# An antibody Fv against a Tepidibacter YlbF family regulator

The starting design is an antibody Fv that lies across a mostly helical face of a YlbF family regulator from Tepidibacter. All structures and effects on binding here are computed, not measured.

Target: MNNKTKELVEFICDTDEFMNLKNAKRNIDKNKNLKKQVDDFKKRQLKMQKSKLSKEQLNSEMMRLNNDFKALHEIPQVTEFFQSTKEFNNMMFNLFKEINILLDSKLNSKK

Starting design: VH: EVQLQQSGPVLVKPGASVKISCKASGYIFTFAIYHWVRQSNGKSLEWIGRIYTPNGKTSYKHNFKDKASLTVDKSSSTAYMELHSLTSEDSAVYYCARHLYRYWGQGTTLTVSS VL: QAVVTQESALTTSPGETVTLTCRSSTGAEDEVDNANWVQEKPDHLFTGLIAGTTDRLPGVPARFSGSLIGDKAALTITGAQTEDEAIYFCALRSNGRWVFGGGTKLTVL

Backbone model:
Amino acid sequence: MNNKTKELVEFICDTDEFMNLKNAKRNIDKNKNLKKQVDDFKKRQLKMQKSKLSKEQLNSEMMRLNNDFKALHEIPQVTEFFQSTKEFNNMMFNLFKEINILLDSKLNSKK
Amino acid sequence: EVQLQQSGPVLVKPGASVKISCKASGYIFTFAIYHWVRQSNGKSLEWIGRIYTPNGKTSYKHNFKDKASLTVDKSSSTAYMELHSLTSEDSAVYYCARHLYRYWGQGTTLTVSS
Amino acid sequence: QAVVTQESALTTSPGETVTLTCRSSTGAEDEVDNANWVQEKPDHLFTGLIAGTTDRLPGVPARFSGSLIGDKAALTITGAQTEDEAIYFCALRSNGRWVFGGGTKLTVL
Repeated sequence: MNNKTKELVEFICDTDEFMNLKNAKRNIDKNKNLKKQVDDFKKRQLKMQKSKLSKEQLNSEMMRLNNDFKALHEIPQVTEFFQSTKEFNNMMFNLFKEINILLDSKLNSKK
Repeated sequence: EVQLQQSGPVLVKPGASVKISCKASGYIFTFAIYHWVRQSNGKSLEWIGRIYTPNGKTSYKHNFKDKASLTVDKSSSTAYMELHSLTSEDSAVYYCARHLYRYWGQGTTLTVSS
Repeated sequence: QAVVTQESALTTSPGETVTLTCRSSTGAEDEVDNANWVQEKPDHLFTGLIAGTTDRLPGVPARFSGSLIGDKAALTITGAQTEDEAIYFCALRSNGRWVFGGGTKLTVL
């Protein structure tokens, strides 16, 4: 069982999506100022998600967040990091979806 | 332990096509990446391409895009590489490797001779 | 495009520490940050050792370690053994594609 988990992680780590994300994260992390700005954006985004804001307040805070970090999102390393994160998350979602399809097949096998 | 068994040596004429198999046995995991690599005259290894088993998605080195075609058959746990329009320059030992080059097949010797 | 360079040969002794290096002609750090190390023993017996520059693969002896040293990926064997005599290949990922080095022949005397 432990070896099967390690093989799944090995599969994920050998994907282009994982390797692209690893590279993009390192390019952010080697620039101390850029790392701080990305971390600050992520912290504020998380705080907003955990807040008990109304729908109107949440929309307003989202617009303010995007405006405050507009210049950050134009930096190529940051653009690549967010795009690589999106692509990796999509790959992981599709992987989980394939697992569920296989599990549903087993649950519904009546022959 | 995973074992990769490749098809036997092949001798063909220029212009032919060949299909090399790579059968996985032992612990079989349906989420895998198969890489294909060749070694000419005992020299350095050359990456050809790879294929994801879940969806069959491929990627190739540029000079192999028209030379190689990678497929998988999940029901038999077998990966395939078809090589097209062979020339003597394609004579080499061809390997399959699974997961980060962790597991390697024994190699398939391809000889292209007129 | 990228050329991967390794030492052609190294000699060590049982119990010694030896380090093999792997460098890309492009100098790109992200290429050496996705390095894989593979061992070839006689009769074309290939075994993976290291992935992702630092991640020792399951079943690989603890004396093998991977690291990043400057602009190079490195494979270190701490306490070399006679059975470690082999050819060691490095593979780097460049523009989503893999490039192998020429291999380092390690002799253990």

Numbering runs sequentially along each chain. Binder residues are marked HC (heavy chain) or LC (light chain), and unmarked residues are the target's.

The heavy chain covers a hydrophobic patch around Phe11, Leu95 and Ile99 and reaches the short turn from Asp14 to Asp16. The light chain continues along the next helix, from Met19 to Lys30. Each variant is compared with the template, the best design so far.

## CDR-L1 and CDR-H1

Q: Would you expect LC Glu29 to Val to loosen the binder's hold?

A: No, it is predicted to tighten it, and this variant becomes the template. The glutamate's salt bridge with Lys30 goes, and valine makes no lasting contact. Elsewhere, HC Tyr52 gains a hydrogen bond to Glu17 and HC Tyr27 one to Lys4, while bonds to Asp14 and Glu10 disappear. Any benefit seems indirect.

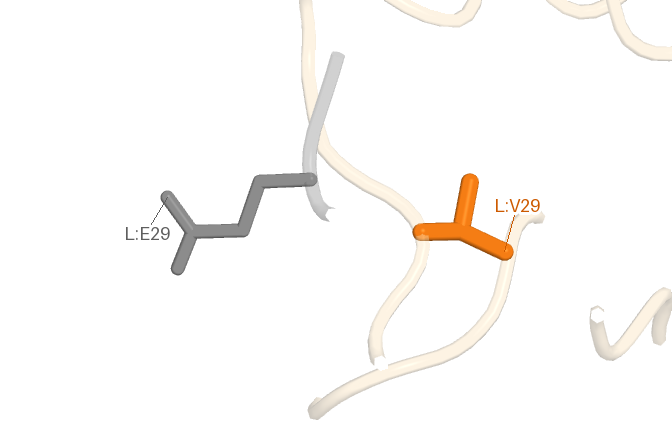
LC Glu29 to Val, with the old binder laid onto the new pose, old side chain gray and new orange; target residues, blue in close-ups, are too distant to appear. Only one of the repeated predictions is pictured each time, with dashes for its possible hydrogen bonds; only those that persist from model to model count as bonds in the text.

Q: If HC Phe31 to Ser were the only difference from the template, would binding remain the same?

A: No, predicted binding decreases. Phenylalanine rests against Leu8, Phe11, Leu95 and Ile99. Serine keeps only Phe11, adds a hydrogen bond to Glu98, and the pose shifts. A small polar group probably covers this greasy patch poorly.

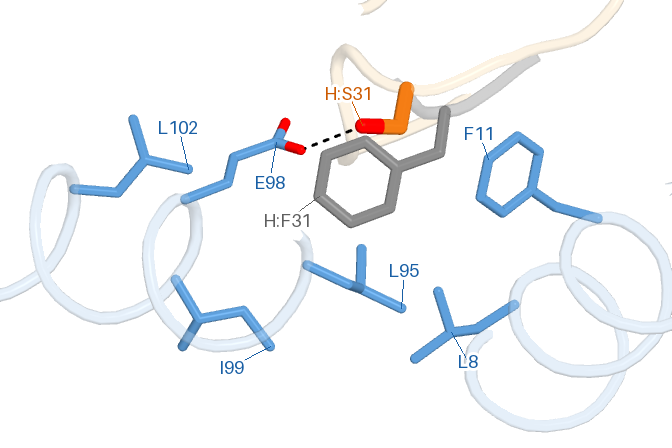
HC Phe31 to Ser, with Leu8, Phe11, Leu95, Glu98 and Ile99.

Q: What's the likely effect of HC Ile33 to Tyr?

A: Likely a large loss in binding. Isoleucine fits against Phe11, Asp14 and Thr15. The variant yields no reliable pose, so crowding by the bigger ring is only a guess.

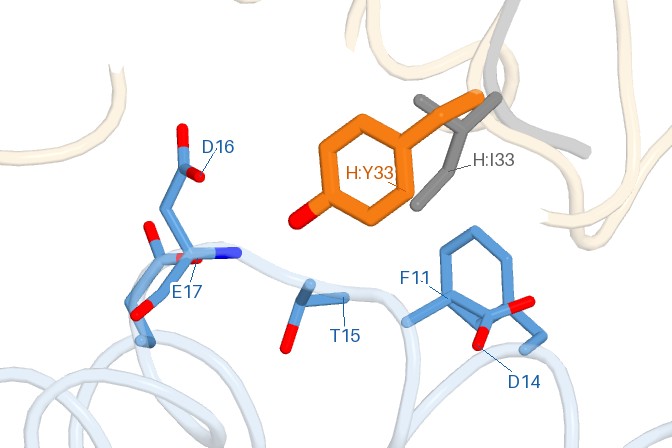
HC Ile33 to Tyr, laid onto the template's pose, with Phe11, Asp14 and Thr15.

## Around Phe11 and Asp16

Q: Does HC Tyr52 to His give better affinity than the template has?

A: No, far poorer predicted affinity. Tyrosine lies against Thr15 and Glu17 and hydrogen-bonds to Glu17 and the Asp16 backbone. Histidine keeps only the Thr15 contact, perhaps being too short for those bonds.

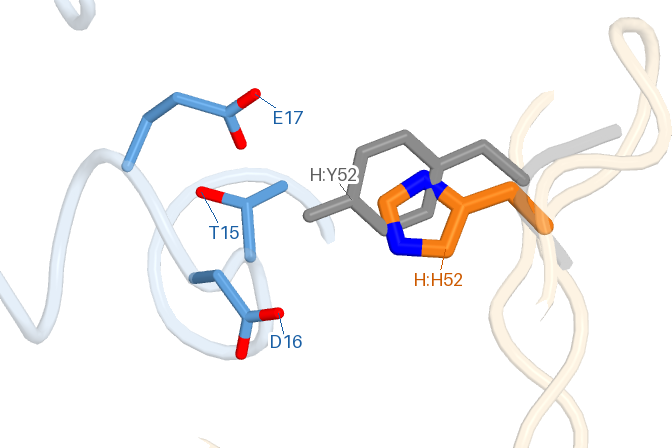
HC Tyr52 to His, with Thr15, Asp16 and Glu17.

Q: Is the HC Phe31 to Ile variant better, worse or the same for binding?

A: About the same, by prediction. Isoleucine touches only Phe11, while HC His99 gains contact with Glu10 and Phe11. Given serine's result, hydrophobic character may matter more here than reach.

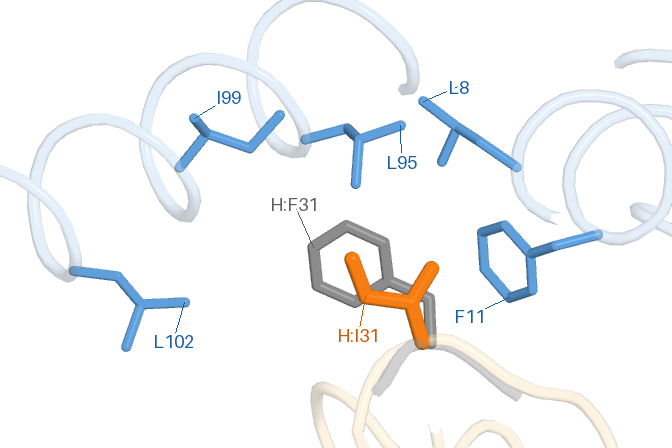
HC Phe31 to Ile, with Leu8, Phe11, Leu95 and Ile99.

Q: Would the HC Tyr52 to Val variant bind better or worse than the template?

A: Far worse, as modelled. Valine meets Phe11 but gives up all of tyrosine's contacts from Thr15 to Glu17, and it has no polar group to replace the hydrogen bonds.

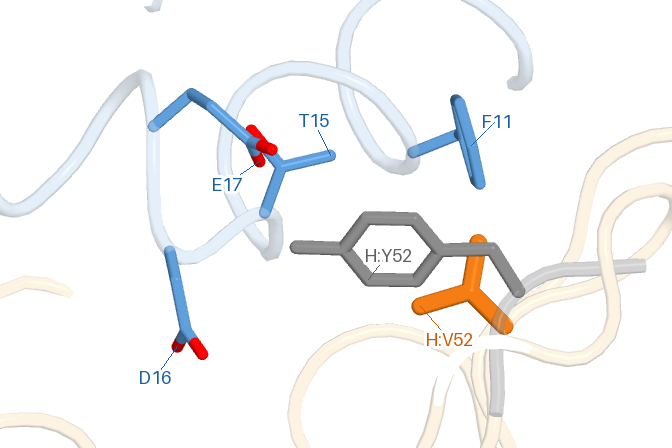
HC Tyr52 to Val, with Phe11, Thr15, Asp16 and Glu17.

Q: Would you expect LC Arg93 to Lys to loosen the hold?

A: Yes, the predicted hold loosens greatly. Lysine keeps the Asp16 salt bridge and the Met19 contact, but loses arginine's packing against Asp16 and its hydrogen bond to Asn20. Charge alone seems insufficient, since arginine's broad tip can serve several partners at once.

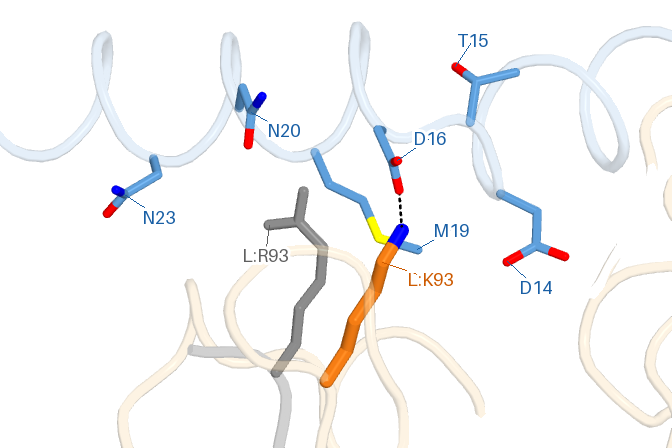
LC Arg93 to Lys, with Asp16, Met19 and Asn20.

Q: With HC Phe31 to Trp as the only change, would binding remain the same?

A: Yes, it is expected to stay about level. Tryptophan covers the same hydrophobic residues as phenylalanine and also reaches Glu98. The extra bulk fits without evident benefit.

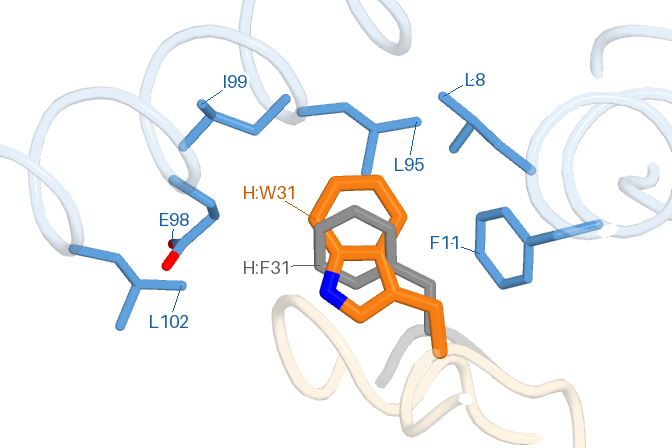
HC Phe31 to Trp, with Leu8, Phe11, Leu95, Glu98 and Ile99.

## CDR-H2

Q: What's the likely effect of HC Pro54 to Phe?

A: Likely a gain in binding, and this variant becomes the template, retaining LC Val29. Proline touches only Phe11, whereas phenylalanine also reaches Asn94 and Leu95. The ring probably buries more of the hydrophobic patch by spanning its two helices.

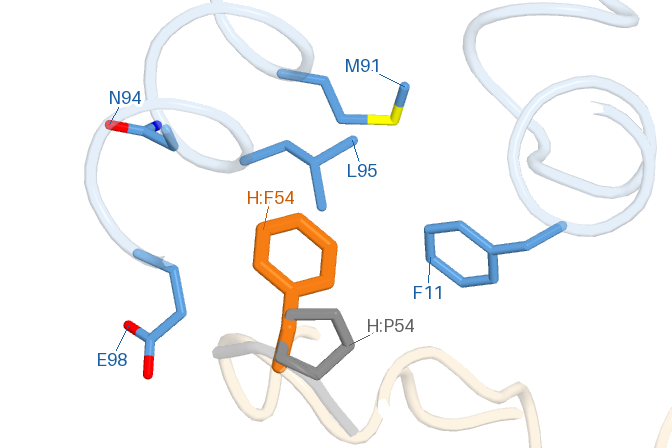
HC Pro54 to Phe, with Phe11, Asn94 and Leu95.

Q: Does HC Tyr52 to Phe improve on the template's affinity?

A: No, computed affinity is far poorer. Without the hydroxyl, the ring loses its hydrogen bonds and all stable contact, and nearby HC Phe54 leaves Asn94 and Leu95. The hydroxyl may hold the ring in place.

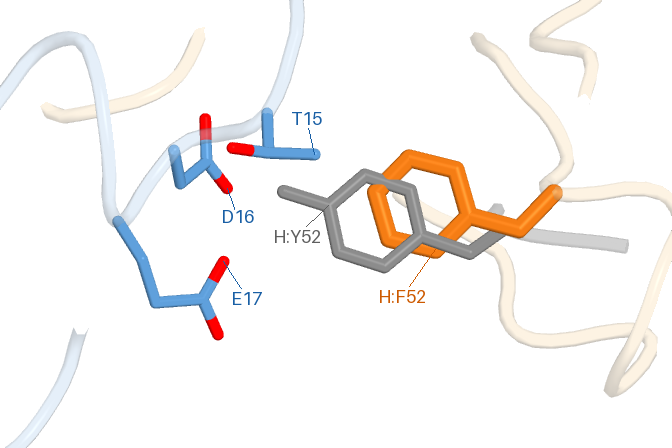
HC Tyr52 to Phe, with Thr15, Asp16 and Glu17.

Q: Can you tell me whether HC Tyr52 to Arg is better, worse or the same?

A: Worse in predicted binding. Arginine forms a salt bridge with Glu17, which apparently cannot replace the packing against Thr15 and the bond to the Asp16 backbone.

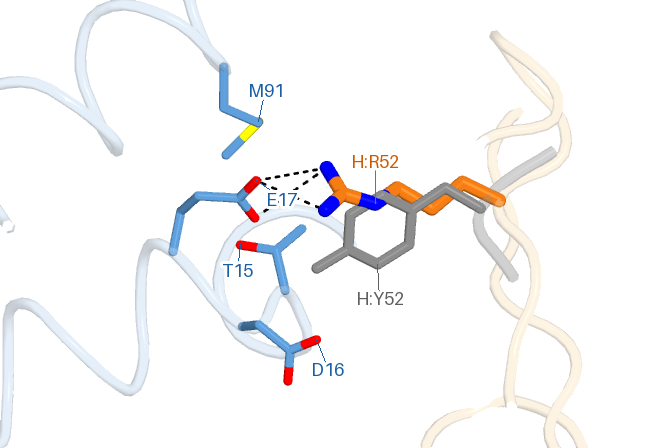
HC Tyr52 to Arg, with Thr15, Asp16 and Glu17.

## The flanks and the central turn

Q: Would the LC Val32 to Gln variant bind better or worse than the template?

A: Neither; the prediction is about the same. Valine sits against Lys22, Asn23 and Arg26. Glutamine stays on Asn23 and forms hydrogen bonds there and with Asn27, while the salt bridge from LC Asp30 to Arg26 goes. These changes may cancel.

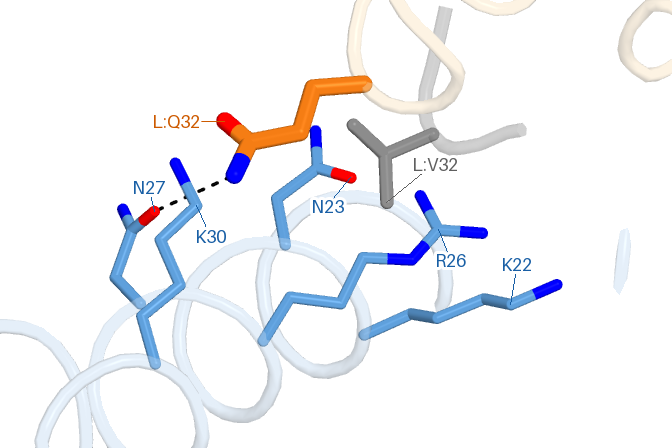
LC Val32 to Gln, with Lys22, Asn23, Arg26 and Asn27.

Q: Would you expect LC Asp30 to Thr to loosen the hold?

A: No, the modelled hold is essentially unchanged. Threonine drops the Arg26 salt bridge and finds no lasting partner. Ion pairs at an interface's edge often contribute little, because water competes for them.

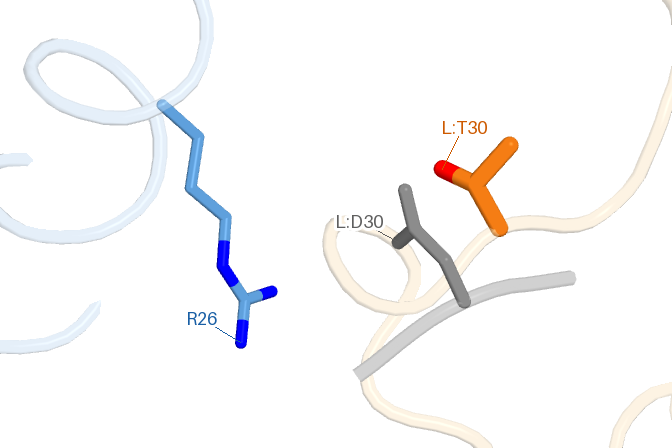
LC Asp30 to Thr, with Arg26.

Q: If HC Tyr52 to Leu were the only difference, would binding remain the same?

A: No, it is predicted to decrease. Leucine merely grazes Phe11, and tyrosine's packing and hydrogen bonds are gone. The contacts do not explain why it costs less than valine or phenylalanine.

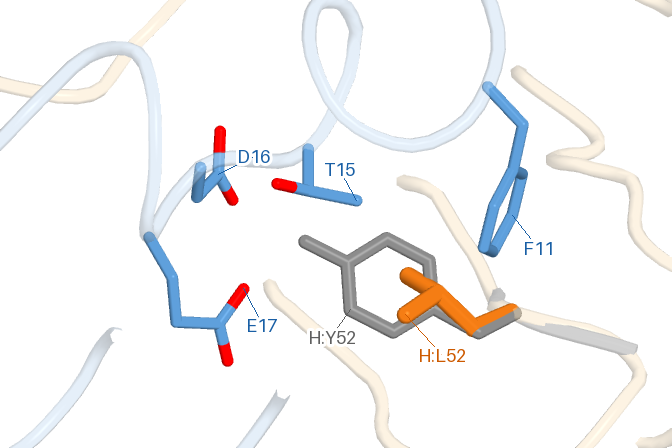
HC Tyr52 to Leu, with Phe11, Thr15, Asp16 and Glu17.

Q: What's the likely effect of HC Tyr27 to Gln?

A: Likely no real change in binding. Tyrosine hydrogen-bonds to Lys4 and Glu7, while glutamine has no persistent contact. These peripheral bonds appear dispensable.

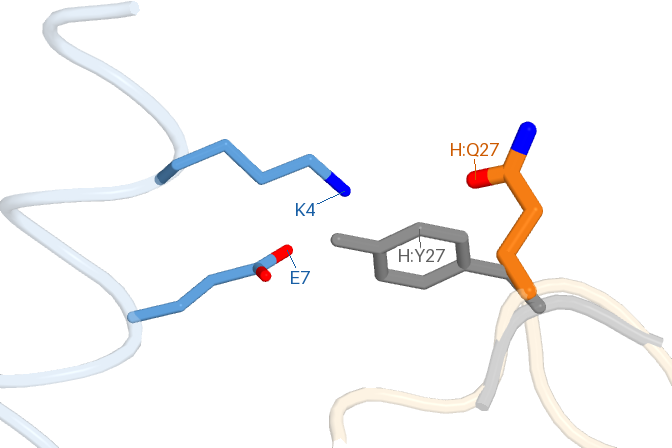
HC Tyr27 to Gln, with Lys4 and Glu7.

Q: Does HC Leu100 to Pro give better affinity than the template has?

A: No, poorer predicted affinity. Proline loses leucine's contact with Asp14, and HC Phe29 comes away from Glu7 and Leu8. Its rigid backbone may reshape CDR-H3 and disturb how the heavy chain sits.

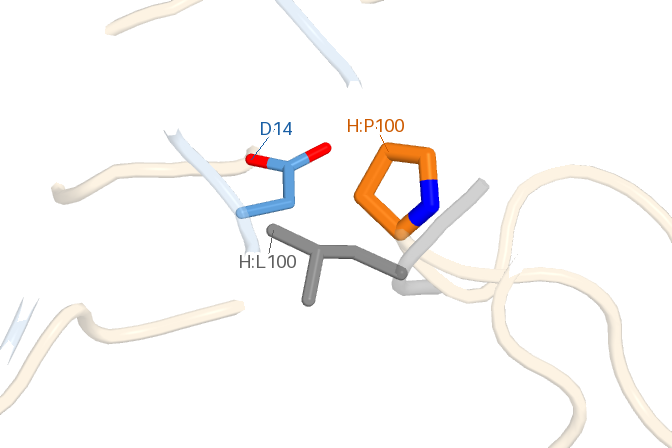
HC Leu100 to Pro, with Asp14.

Q: Is the HC Tyr52 to Gln variant better, worse or the same for binding?

A: Far worse, by prediction. Glutamine keeps the Thr15 contact and the hydrogen bonds to Asp16 and Glu17, though not the packing against Glu17. Contacts hardly explain so large a loss; the site may need a rigid ring as well as a polar tip.

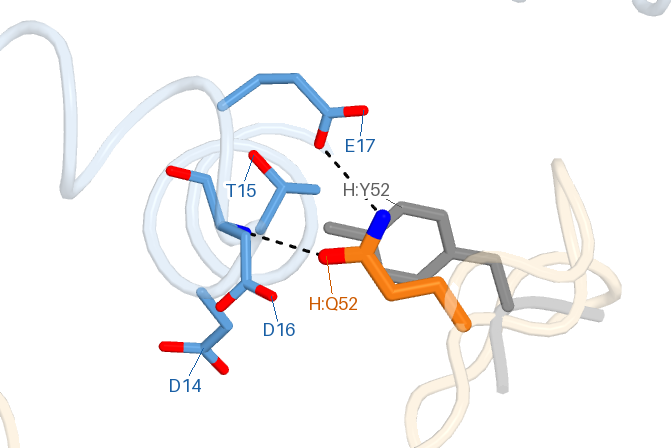
HC Tyr52 to Gln, with Thr15, Asp16 and Glu17.

Q: Would the LC Val32 to Leu variant bind better or worse than the template?

A: Neither; predicted binding is about equal. Leucine meets Lys22, Asn23 and Arg26 just as valine does, so its added length finds no new partner.

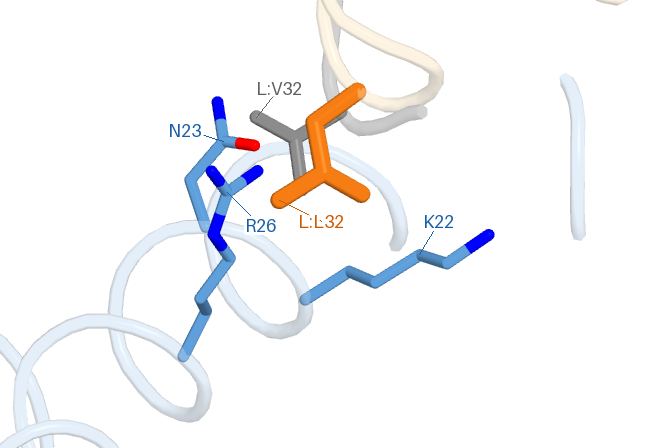
LC Val32 to Leu, with Lys22, Asn23 and Arg26.

## The whole interface

The best design carries two mutations, LC Glu29 to Val and HC Pro54 to Phe. It is predicted to bind far better than the start, with moderate confidence in the modelled interface.

Final design: VH: EVQLQQSGPVLVKPGASVKISCKASGYIFTFAIYHWVRQSNGKSLEWIGRIYTFNGKTSYKHNFKDKASLTVDKSSSTAYMELHSLTSEDSAVYYCARHLYRYWGQGTTLTVSS VL: QAVVTQESALTTSPGETVTLTCRSSTGAVDEVDNANWVQEKPDHLFTGLIAGTTDRLPGVPARFSGSLIGDKAALTITGAQTEDEAIYFCALRSNGRWVFGGGTKLTVL

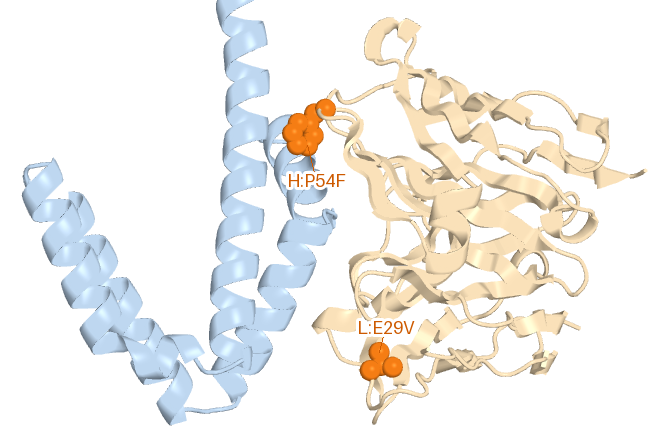
The final complex, target pale blue and binder pale orange, with the side chains that differ from the start as orange spheres.

The predictions favor hydrophobic cover for the patch around Phe11 and Leu95: phenylalanine at HC 54, and phenylalanine, isoleucine or tryptophan at HC 31. Around the turn they favor specific shapes: HC Tyr52 for Thr15 to Glu17, LC Arg93 for Asp16, Met19 and Asn20, and HC Ile33 and HC Leu100 beside Asp14. The edges are more forgiving, with HC 27, LC 30 and LC 32 accepting the changes tried and LC 29 preferring valine to glutamate.

They argue against serine at HC 31, tyrosine at HC 33, proline at HC 100, lysine at LC 93 and every replacement tried for HC Tyr52, even those that keep its ring or its hydrogen bonds.